Target: the ASCH domain-containing protein from Pseudomonas.

Target sequence: MFTLTLALKGEYFDAIMAGVKQEEYRLVTPYWRKRLEGRIYDAVVLTKGYPKRDDLARRLTLPWQGYRETTITHAHFGEEPVAVFAISVQLPSKPVADWSTAPEDASHVLLTPGSRVCWLKLGAPREVAYWRWPERKVWRRGVDDSDKWLGHMHVEARPTERTVMAGR

Starting binder: QSSLSKAAKEDDIKSIVVDSLELIIKFVILSDKNRKKLIKVLKKKAKKKYKGKTKEIKDKILEAAKKNPEQKDQILLGFFDFLEVLE

Predicted complex (target, then binder):
């Protein structure tokens, strides 16, 4: 299992985080050809400069989405067209929960961009009592103090009969 | 313990935490097949690497999640699979 790490200028990193920039360029060189051709990556890690590994505010991990070879004209490389590898760095869209496949007792679902869904049973307000990956047959107990985390996560409640009727 | 032994122990734990954060994020983005394979390999190694350190590592991962709102969801989701490795 392999990860490609790309260090970026801050402006390019910030543009990717904002969804404005979908490709990161590297000149076609023997070095980059060796790193890309015939290699299978699972993930690409983008860094804002050269942070310590635990500085996650300056790191973004994406699923590997491949690359293409193309020609661009860009002021950074001069006035003439240059051959580049265009590495995909598009932020994946958030998954859509398919509640018809949800466990009957799931109260909520956790969604993140580029992430699989996670079925939840919430306990006391905003506390994860139980959680389950879609491929698992049993619920696992949640962790203590999960309420401090849920306020920063994209969590959706199971649709109610009233919500389903309104959406029709 | 000597001051060198104490410093080496602290560096070992810091290294384990950094490695664990990278693995935790991978658990979320990997395909189901590759994630299961990775968890299986890690279970074989976990008793040696994490023996006597489990609570401290959990606490530091939770601190990292608090400090990194951009990747907090990935850390917390992957942490559930990481608990499976620890048990």
């Amino acid at each position: 299992m392999f990860t490609l790490t790309l260090a970026l200028k801050g402006e390019y990193f910030d543009a990717i985080m904002a969804g404005v920039k979908q490709e990161e360029y590297r000149l076609v060189t023997p070095y980059w050809r060796k790193r890309l051709e015939g290699r299978i990556y699972d993930a690409v890690v983008l860094t804002k400069g050269y942070p310590k590994r635990d500085d996650l505010a300056r790191r973004l991990t994406l699923p590997w989405q491949g690359y293409r070879e193309t020609t661009i004209t860009h002021a950074h490389f001069g006035e003439e067209p240059v051959a580049v590898f265009a590495i995909s760095v598009q932020l994946p869209s958030k998954p859509v929960a398919d509640w018809s496949t949800a466990p009957e007792d799931a109260s909520h679902v956790l969604l993140t961009p580029g992430s699989r869904v996670c079925w939840l049973k919430l306990g006391a307000p905003r506390e994860v009592a139980y959680w389950r990956w879609p491929e698992r047959k049993v619920w696992r107990r949640g962790v203590d103090d999960s309420d401090k985390w849920l306020g920063h996560m994209h969590v959706e409640a199971r649709p109610t009969e009233r919500t389903v009727m309104a959406g029709r | 313990q000597s001051s060198l032994s104490k410093a080496a122990k602290e560096d070992d734990i810091k290294s384990i935490v950094v490695d664990s954060l990278e693995l935790i994020i991978k658990f979320v983005i990997l395909s189901d097949k590759n994630r299961k394979k990775l968890i299986k390999v890690l279970k074989k190694k976990a008793k040696k690497k994490y023996k006597g350190k489990t609570k401290e590592i959990k606490d530091k991962i939770l601190e990292a999640a608090k400090k990194n709102p951009e990747q907090k969801d990935q850390i917390l989701l992957g942490f559930f699979d990481f608990l499976e490795v620890l048990e």

Each effect comes from comparing predicted interfaces, so structures and outcomes alike are computed, not measured.

## Mutant 1

The starting binder is the first template, meaning the best design so far. Its helix 2 takes p.Arg35Tyr, replacing an arginine that rests against the like-charged target Arg116. Predicted binding is weaker. The mutant cannot be placed reliably, but removing the apparent charge clash with tyrosine brings no benefit.

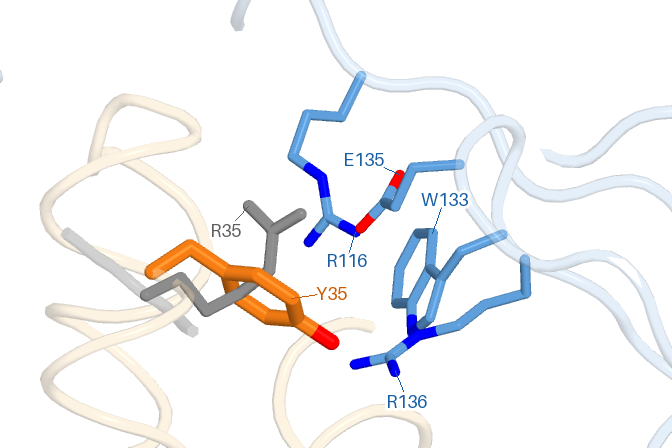
p.Arg35Tyr (old side chain gray, new orange) with target Arg116, Trp133, Glu135 and Arg136 (blue). The close-ups each come from a single predicted structure, whose polar contacts are dashed; only those that persist from model to model count as bonds in the text.

## Mutant 2

In p.Arg35His + p.Gln71Tyr, the same arginine changes along with a helix 4 glutamine that hydrogen-bonds to the backbone of target Leu56 and Arg59. Computed binding goes down. The binder's position is uncertain, and neither change can be singled out.

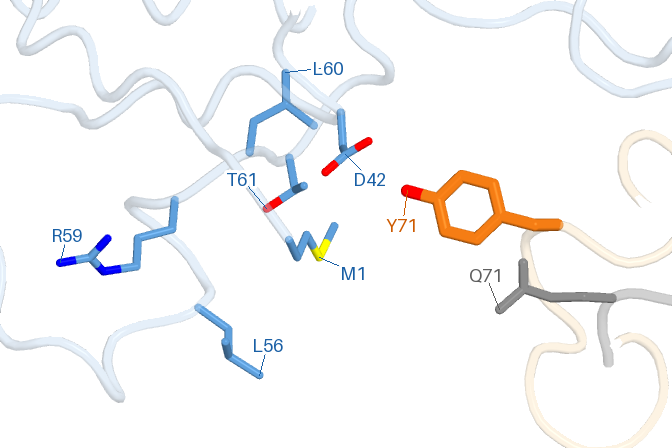
p.Gln71Tyr with target Leu56, Arg59, Leu60 and Thr61.

## Mutant 3

p.Asp32Lys reverses a helix 2 charge lying against the similarly negative target Glu135. The mutant ranks worse. Lysine might have paired with the glutamate, but no dependable pose emerges to explain the loss.

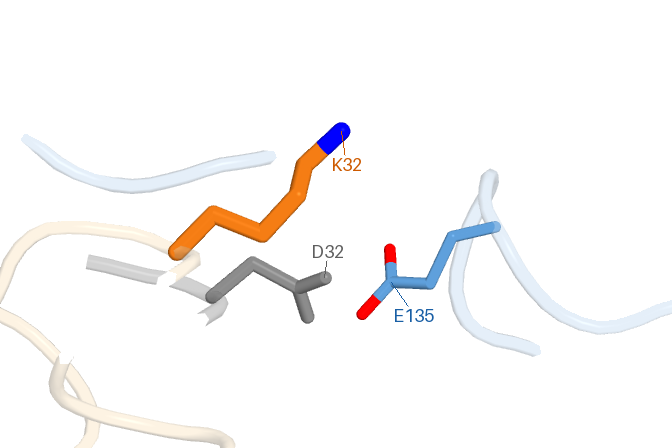
p.Asp32Lys with target Glu135.

## Mutant 4

Both changes in p.Lys72Ser + p.Phe80Met fall in helix 4. Lys72 hydrogen-bonds to the backbone of target His152, while Phe80 sits against target Cys118 and Trp131. Predicted binding is much stronger, and this becomes the template. Ser72 only grazes His152, and Met80 keeps the Trp131 contact. Flexible methionine may fit this hydrophobic patch better than a rigid ring, though either change could be responsible.

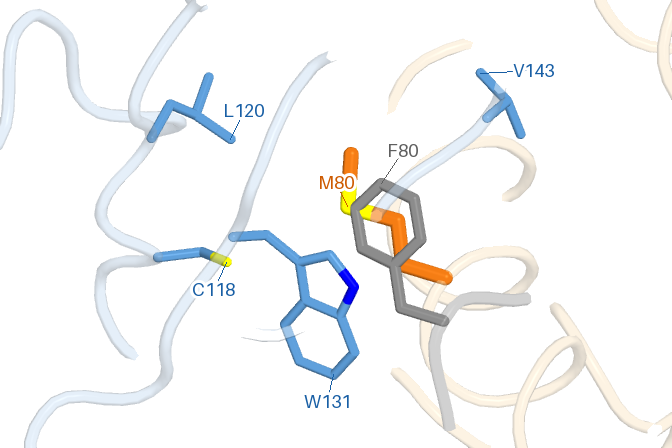
p.Phe80Met with target Cys118, Leu120, Trp131 and Val143.

## Mutant 5

p.Leu30Phe enlarges a residue in the loop after helix 1 that touches target Met1 and Asp42. Computed binding goes down sharply. With no trustworthy pose, crowding by the ring is only a guess.

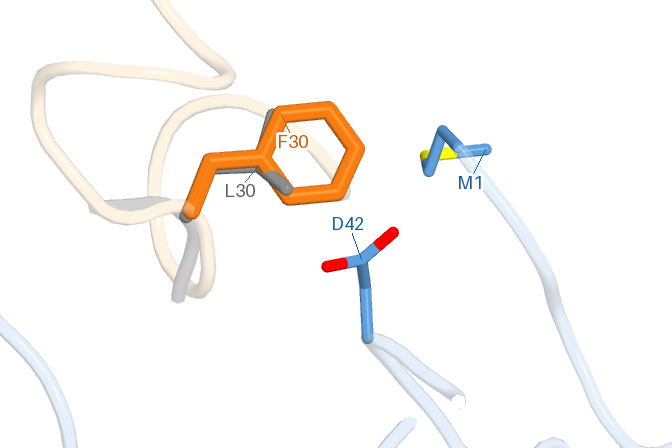
p.Leu30Phe with target Met1 and Asp42.

## Mutant 6

p.Ser20Ala + p.Gln71Lys alters a helix 1 serine with no lasting target contact and the glutamine now hydrogen-bonded to the backbone of target Leu56. The pair is predicted to strengthen binding and joins the template.

Lys71 reaches the backbones of both Leu56 and Arg59, plausibly because its long, positive side chain suits carbonyl oxygens. Ala20 stays off the target but may stabilize its helix, so the credit cannot be assigned. Target Asp42 also trades a hydrogen bond with binder Asn34 for a salt bridge with binder Lys26.

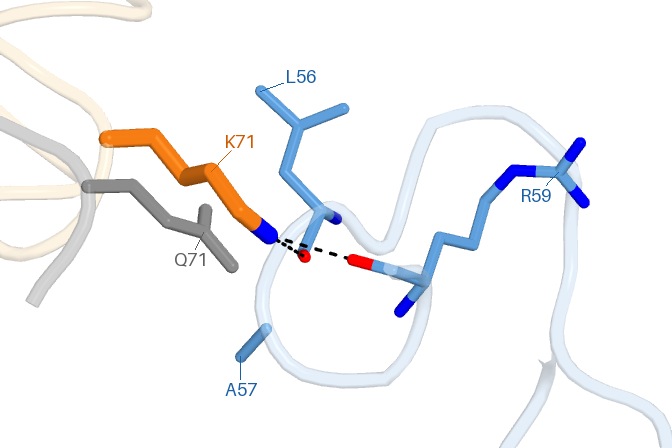
p.Gln71Lys with target Leu56, Ala57 and Arg59.

## Mutant 7

In helix 1, p.Ile29Asn replaces a side chain nestled against target Thr61 and Pro63. Predicted binding is greatly reduced. Asparagine touches both, plus Leu62, but probably pays for burying a polar amide on a largely nonpolar surface. Binder Lys26 also loses its salt bridge to target Asp42.

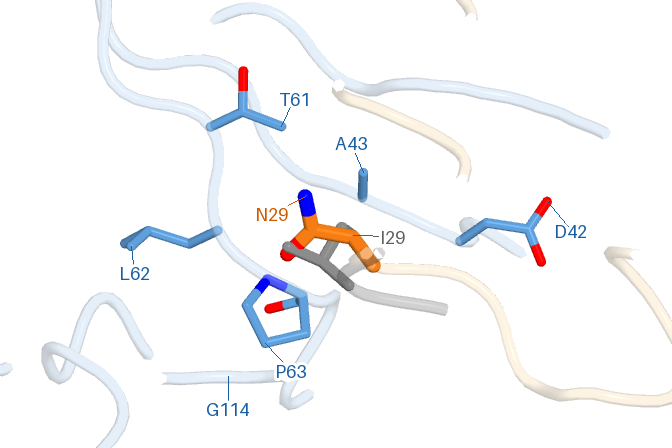
p.Ile29Asn with target Ala43, Thr61, Leu62 and Pro63.

## Mutant 8

p.Met80Pro + p.Asp81Glu changes neighbors in helix 4. Met80 contacts target Trp131, and Asp81 lies against target Trp133 while forming a salt bridge with Arg116. This mutant ranks worse. Pro80 still meets Trp131, whereas Glu81 hydrogen-bonds to Trp133 and switches its bridge to Arg136. Proline may strain the helix, or the lost Arg116 pairing may matter.

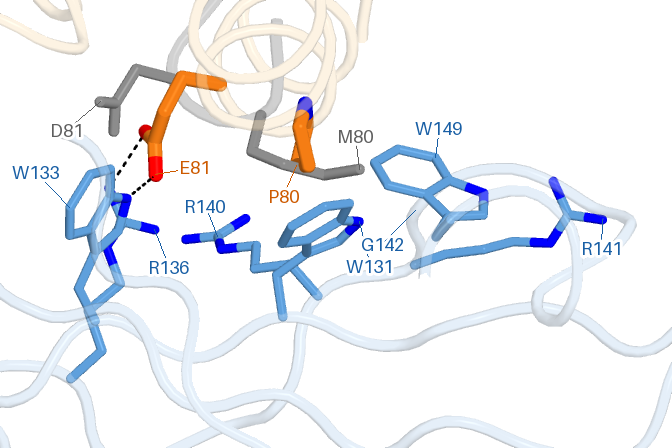
p.Met80Pro + p.Asp81Glu with target Trp131, Trp133, Arg136 and Arg140.

## Mutant 9

Late in helix 4, p.Leu83Glu replaces a leucine leaning on target Arg140. Predicted binding is improved, and the change enters the template. Glu83 only brushes Arg140, so no new salt bridge explains the gain. A negative charge may simply suit this arginine-rich region.

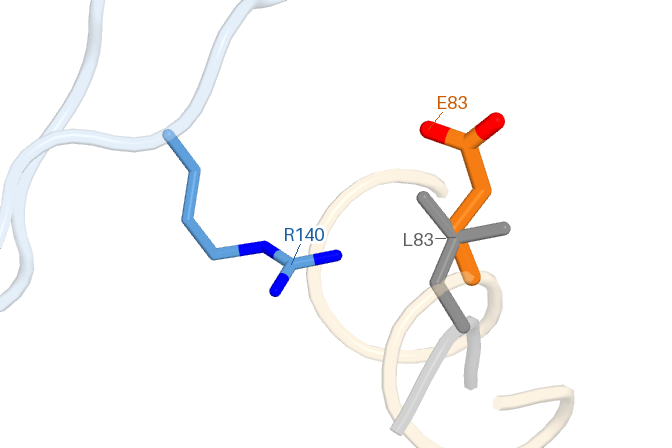
p.Leu83Glu with target Arg140.

## Mutant 10

In p.Phe27Leu + p.Asn34Gln, the helix 1 phenylalanine has only marginal contact with target Arg116, and the helix 2 asparagine touches target Met1. Predicted binding is essentially unchanged, so the template stays. Leu27 remains peripheral and Gln34 shifts to target Asp42, which loses its bridge to binder Lys26. Both positions seem tolerant, unless their effects cancel.

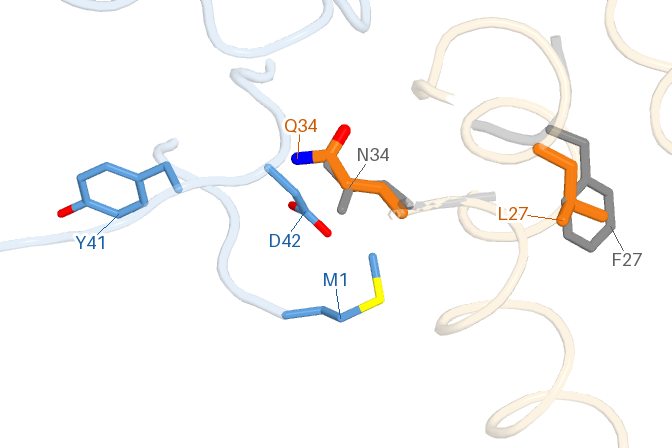
p.Phe27Leu + p.Asn34Gln with target Met1, Tyr41 and Asp42.

## Mutant 11

p.Leu30Phe is applied to the current template, where the leucine touches target Asp42 and its backbone hydrogen-bonds to target Ser115. Predicted binding is far weaker. The ring contacts Met1, Asp42 and Ala43, but the Ser115 bond disappears, as does the Asp42 bridge to binder Lys26. Extra bulk probably displaces the loop, which would also fit mutant 5.

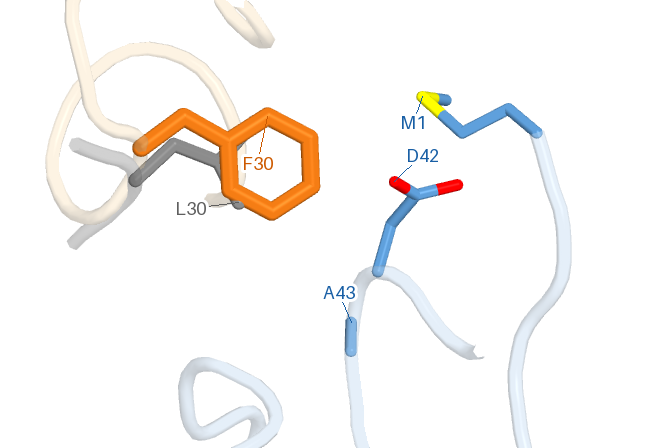
p.Leu30Phe with target Met1, Asp42 and Ala43.

## Mutant 12

p.Leu38Phe enlarges a helix 2 residue that scarcely reaches target Met1. Computed binding goes down. Phenylalanine makes fuller contact with Met1, but distant binder Glu87 loses its salt bridge to target Arg140. The local contacts do not explain the decline.

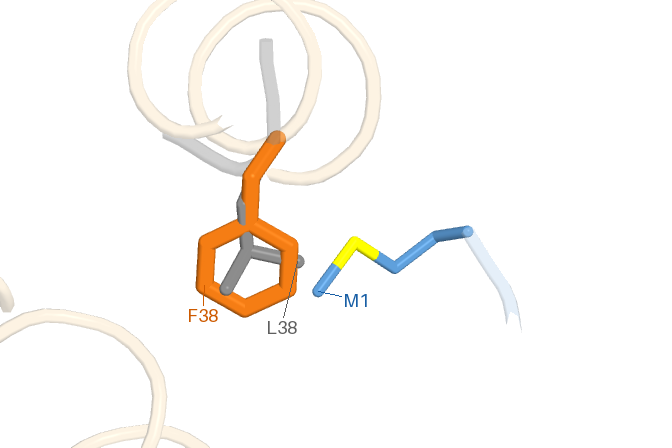
p.Leu38Phe with target Met1.

## Mutant 13

p.Asp19Gln + p.Glu83Ser removes two negative charges. Asp19, in helix 1, forms a salt bridge with target Arg53, and Glu83 skims target Arg140. Together they are predicted to weaken binding greatly.

Both new residues make only faint contact with those arginines. Binder Lys71 also loses its bond to target Leu56, and binder Asp32 replaces Asp81 as the partner of target Arg116. Poorer charge matching is a likely cause, though each change's share is unknown.

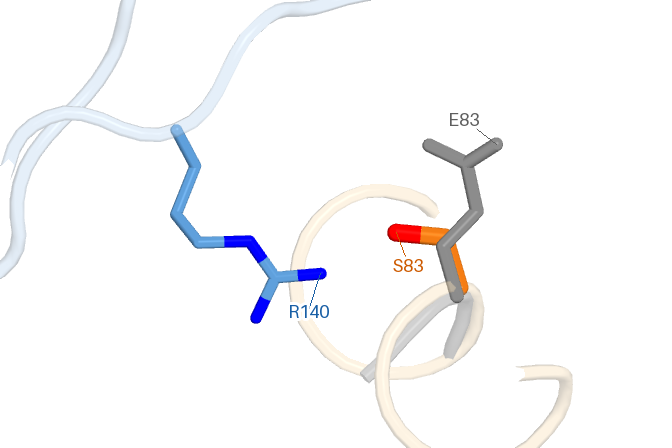
p.Glu83Ser with target Arg140.

## Mutant 14

In p.Ala65Gly + p.Leu77Lys, the helix 3 alanine touches target Trp149, and the helix 4 leucine sits among target Leu110, Thr112, Cys118 and Trp133. The mutant ranks far worse, and its placement is unreliable. Burying a charge in that mostly hydrophobic pocket would be costly, but glycine could also loosen helix 3.

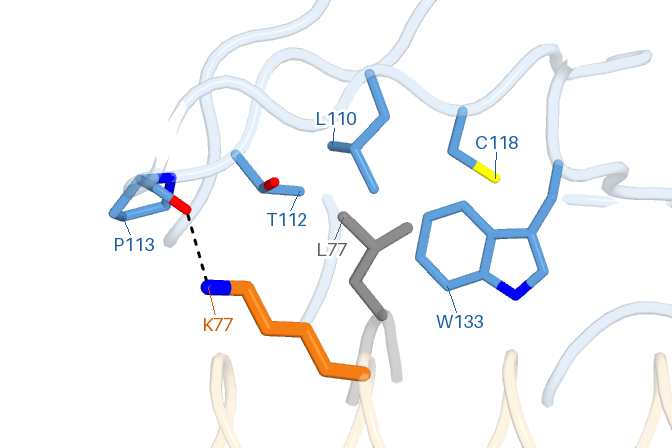
p.Leu77Lys with target Leu110, Thr112, Cys118 and Trp133.

## Mutant 15

p.Arg35Tyr + p.Glu87Ile replaces two charged residues. Arg35, still beside target Arg116, now hydrogen-bonds to target Ser115 and forms a salt bridge with Glu135. The binder's terminal Glu87 pairs with target Arg140. Computed binding drops steeply, and no credible pose remains. Neither replacement can form a salt bridge. Tyr35 alone was unfavorable in mutant 1, but Ile87 may add to the loss.

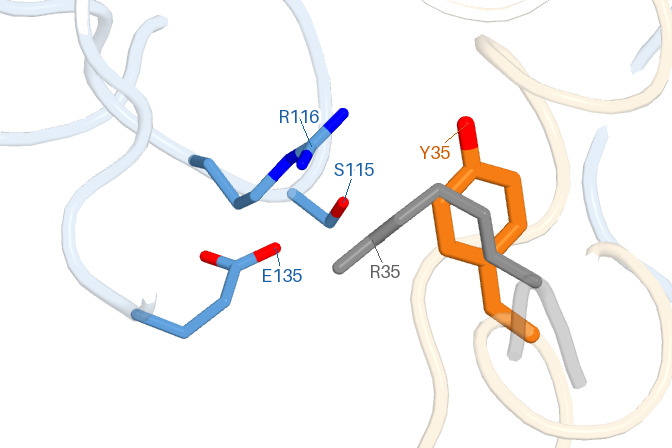
p.Arg35Tyr laid onto the template's pose, with target Ser115, Arg116 and Glu135.

## Mutant 16

p.Glu22Asp + p.Arg35Lys keeps both charges. Glu22, in helix 1, bridges to target Arg53 and Arg59, while Arg35 engages target Ser115 and Glu135. Predicted binding is reduced. Asp22 hardly reaches its arginines, and Lys35 loses both partners while staying near the positive Arg116. Salt bridges from binder Lys26 and Asp81 go too. Reach and shape appear to matter as well as charge, although the two changes are not separated.

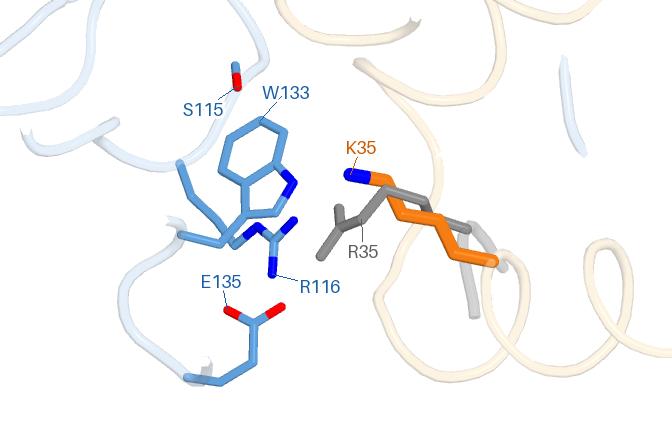
p.Arg35Lys with target Ser115, Arg116, Trp133 and Glu135.

## Mutant 17

p.Val18Ser alters a helix 1 residue resting against target Arg53. Computed binding stays about level, and the template is kept. Serine preserves the contact, suggesting that this spot does not need a hydrophobic side chain.

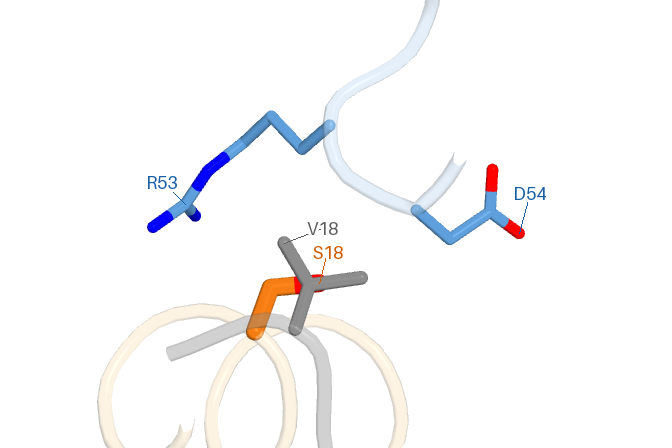
p.Val18Ser with target Arg53 and Asp54.

## Final design

The best design is mutant 9, carrying p.Ser20Ala + p.Gln71Lys + p.Lys72Ser + p.Phe80Met + p.Leu83Glu. It ranks far better than the start, and its interface is predicted with confidence.

Final binder: QSSLSKAAKEDDIKSIVVDALELIIKFVILSDKNRKKLIKVLKKKAKKKYKGKTKEIKDKILEAAKKNPEKSDQILLGFMDFEEVLE

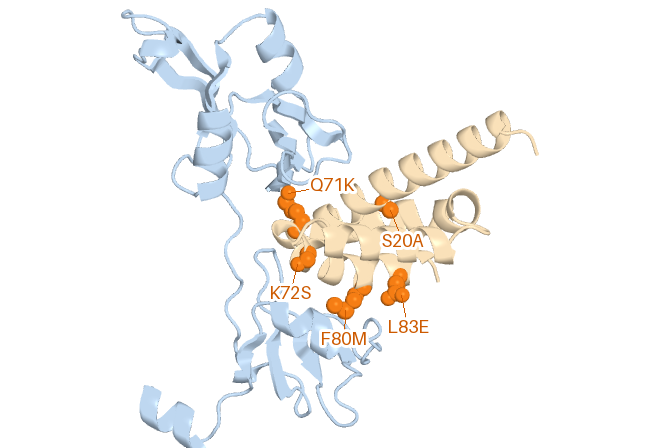
The final complex, with the target pale blue, the binder pale orange and side chains that differ from the start as orange spheres.

## What the predictions favor

The predictions favor hydrophobic side chains of moderate size at the main packing sites. Binder Ile29 covers target Thr61 to Pro63, with Leu30 next to it against Asp42. In helix 4, Leu76 meets target Trp149 and Met153, Leu77 fills the pocket by Leu110 and Trp133, and Met80 meets Trp131.

Around these, acidic binder residues match target arginines: Asp19 and Glu22 at Arg53, Glu22 also at Arg59, Asp81 at Arg116, Glu84 at Arg136, and Glu83 and Glu87 near Arg140. Positive side chains suit binder position 26 by target Asp42, position 35 (as arginine) by Ser115 and Glu135, and position 71 by the Leu56 and Arg59 backbone. Many of these preferences rest on contacts or paired changes alone.

Binder positions 18, 27 and 34 appear more permissive. Single changes argue against asparagine at 29, phenylalanine at 30 or 38, lysine at 32 and tyrosine at 35. Paired changes add caution about burying a charge at 77, putting proline or glycine in helices, and shortening or neutralizing salt-bridging side chains.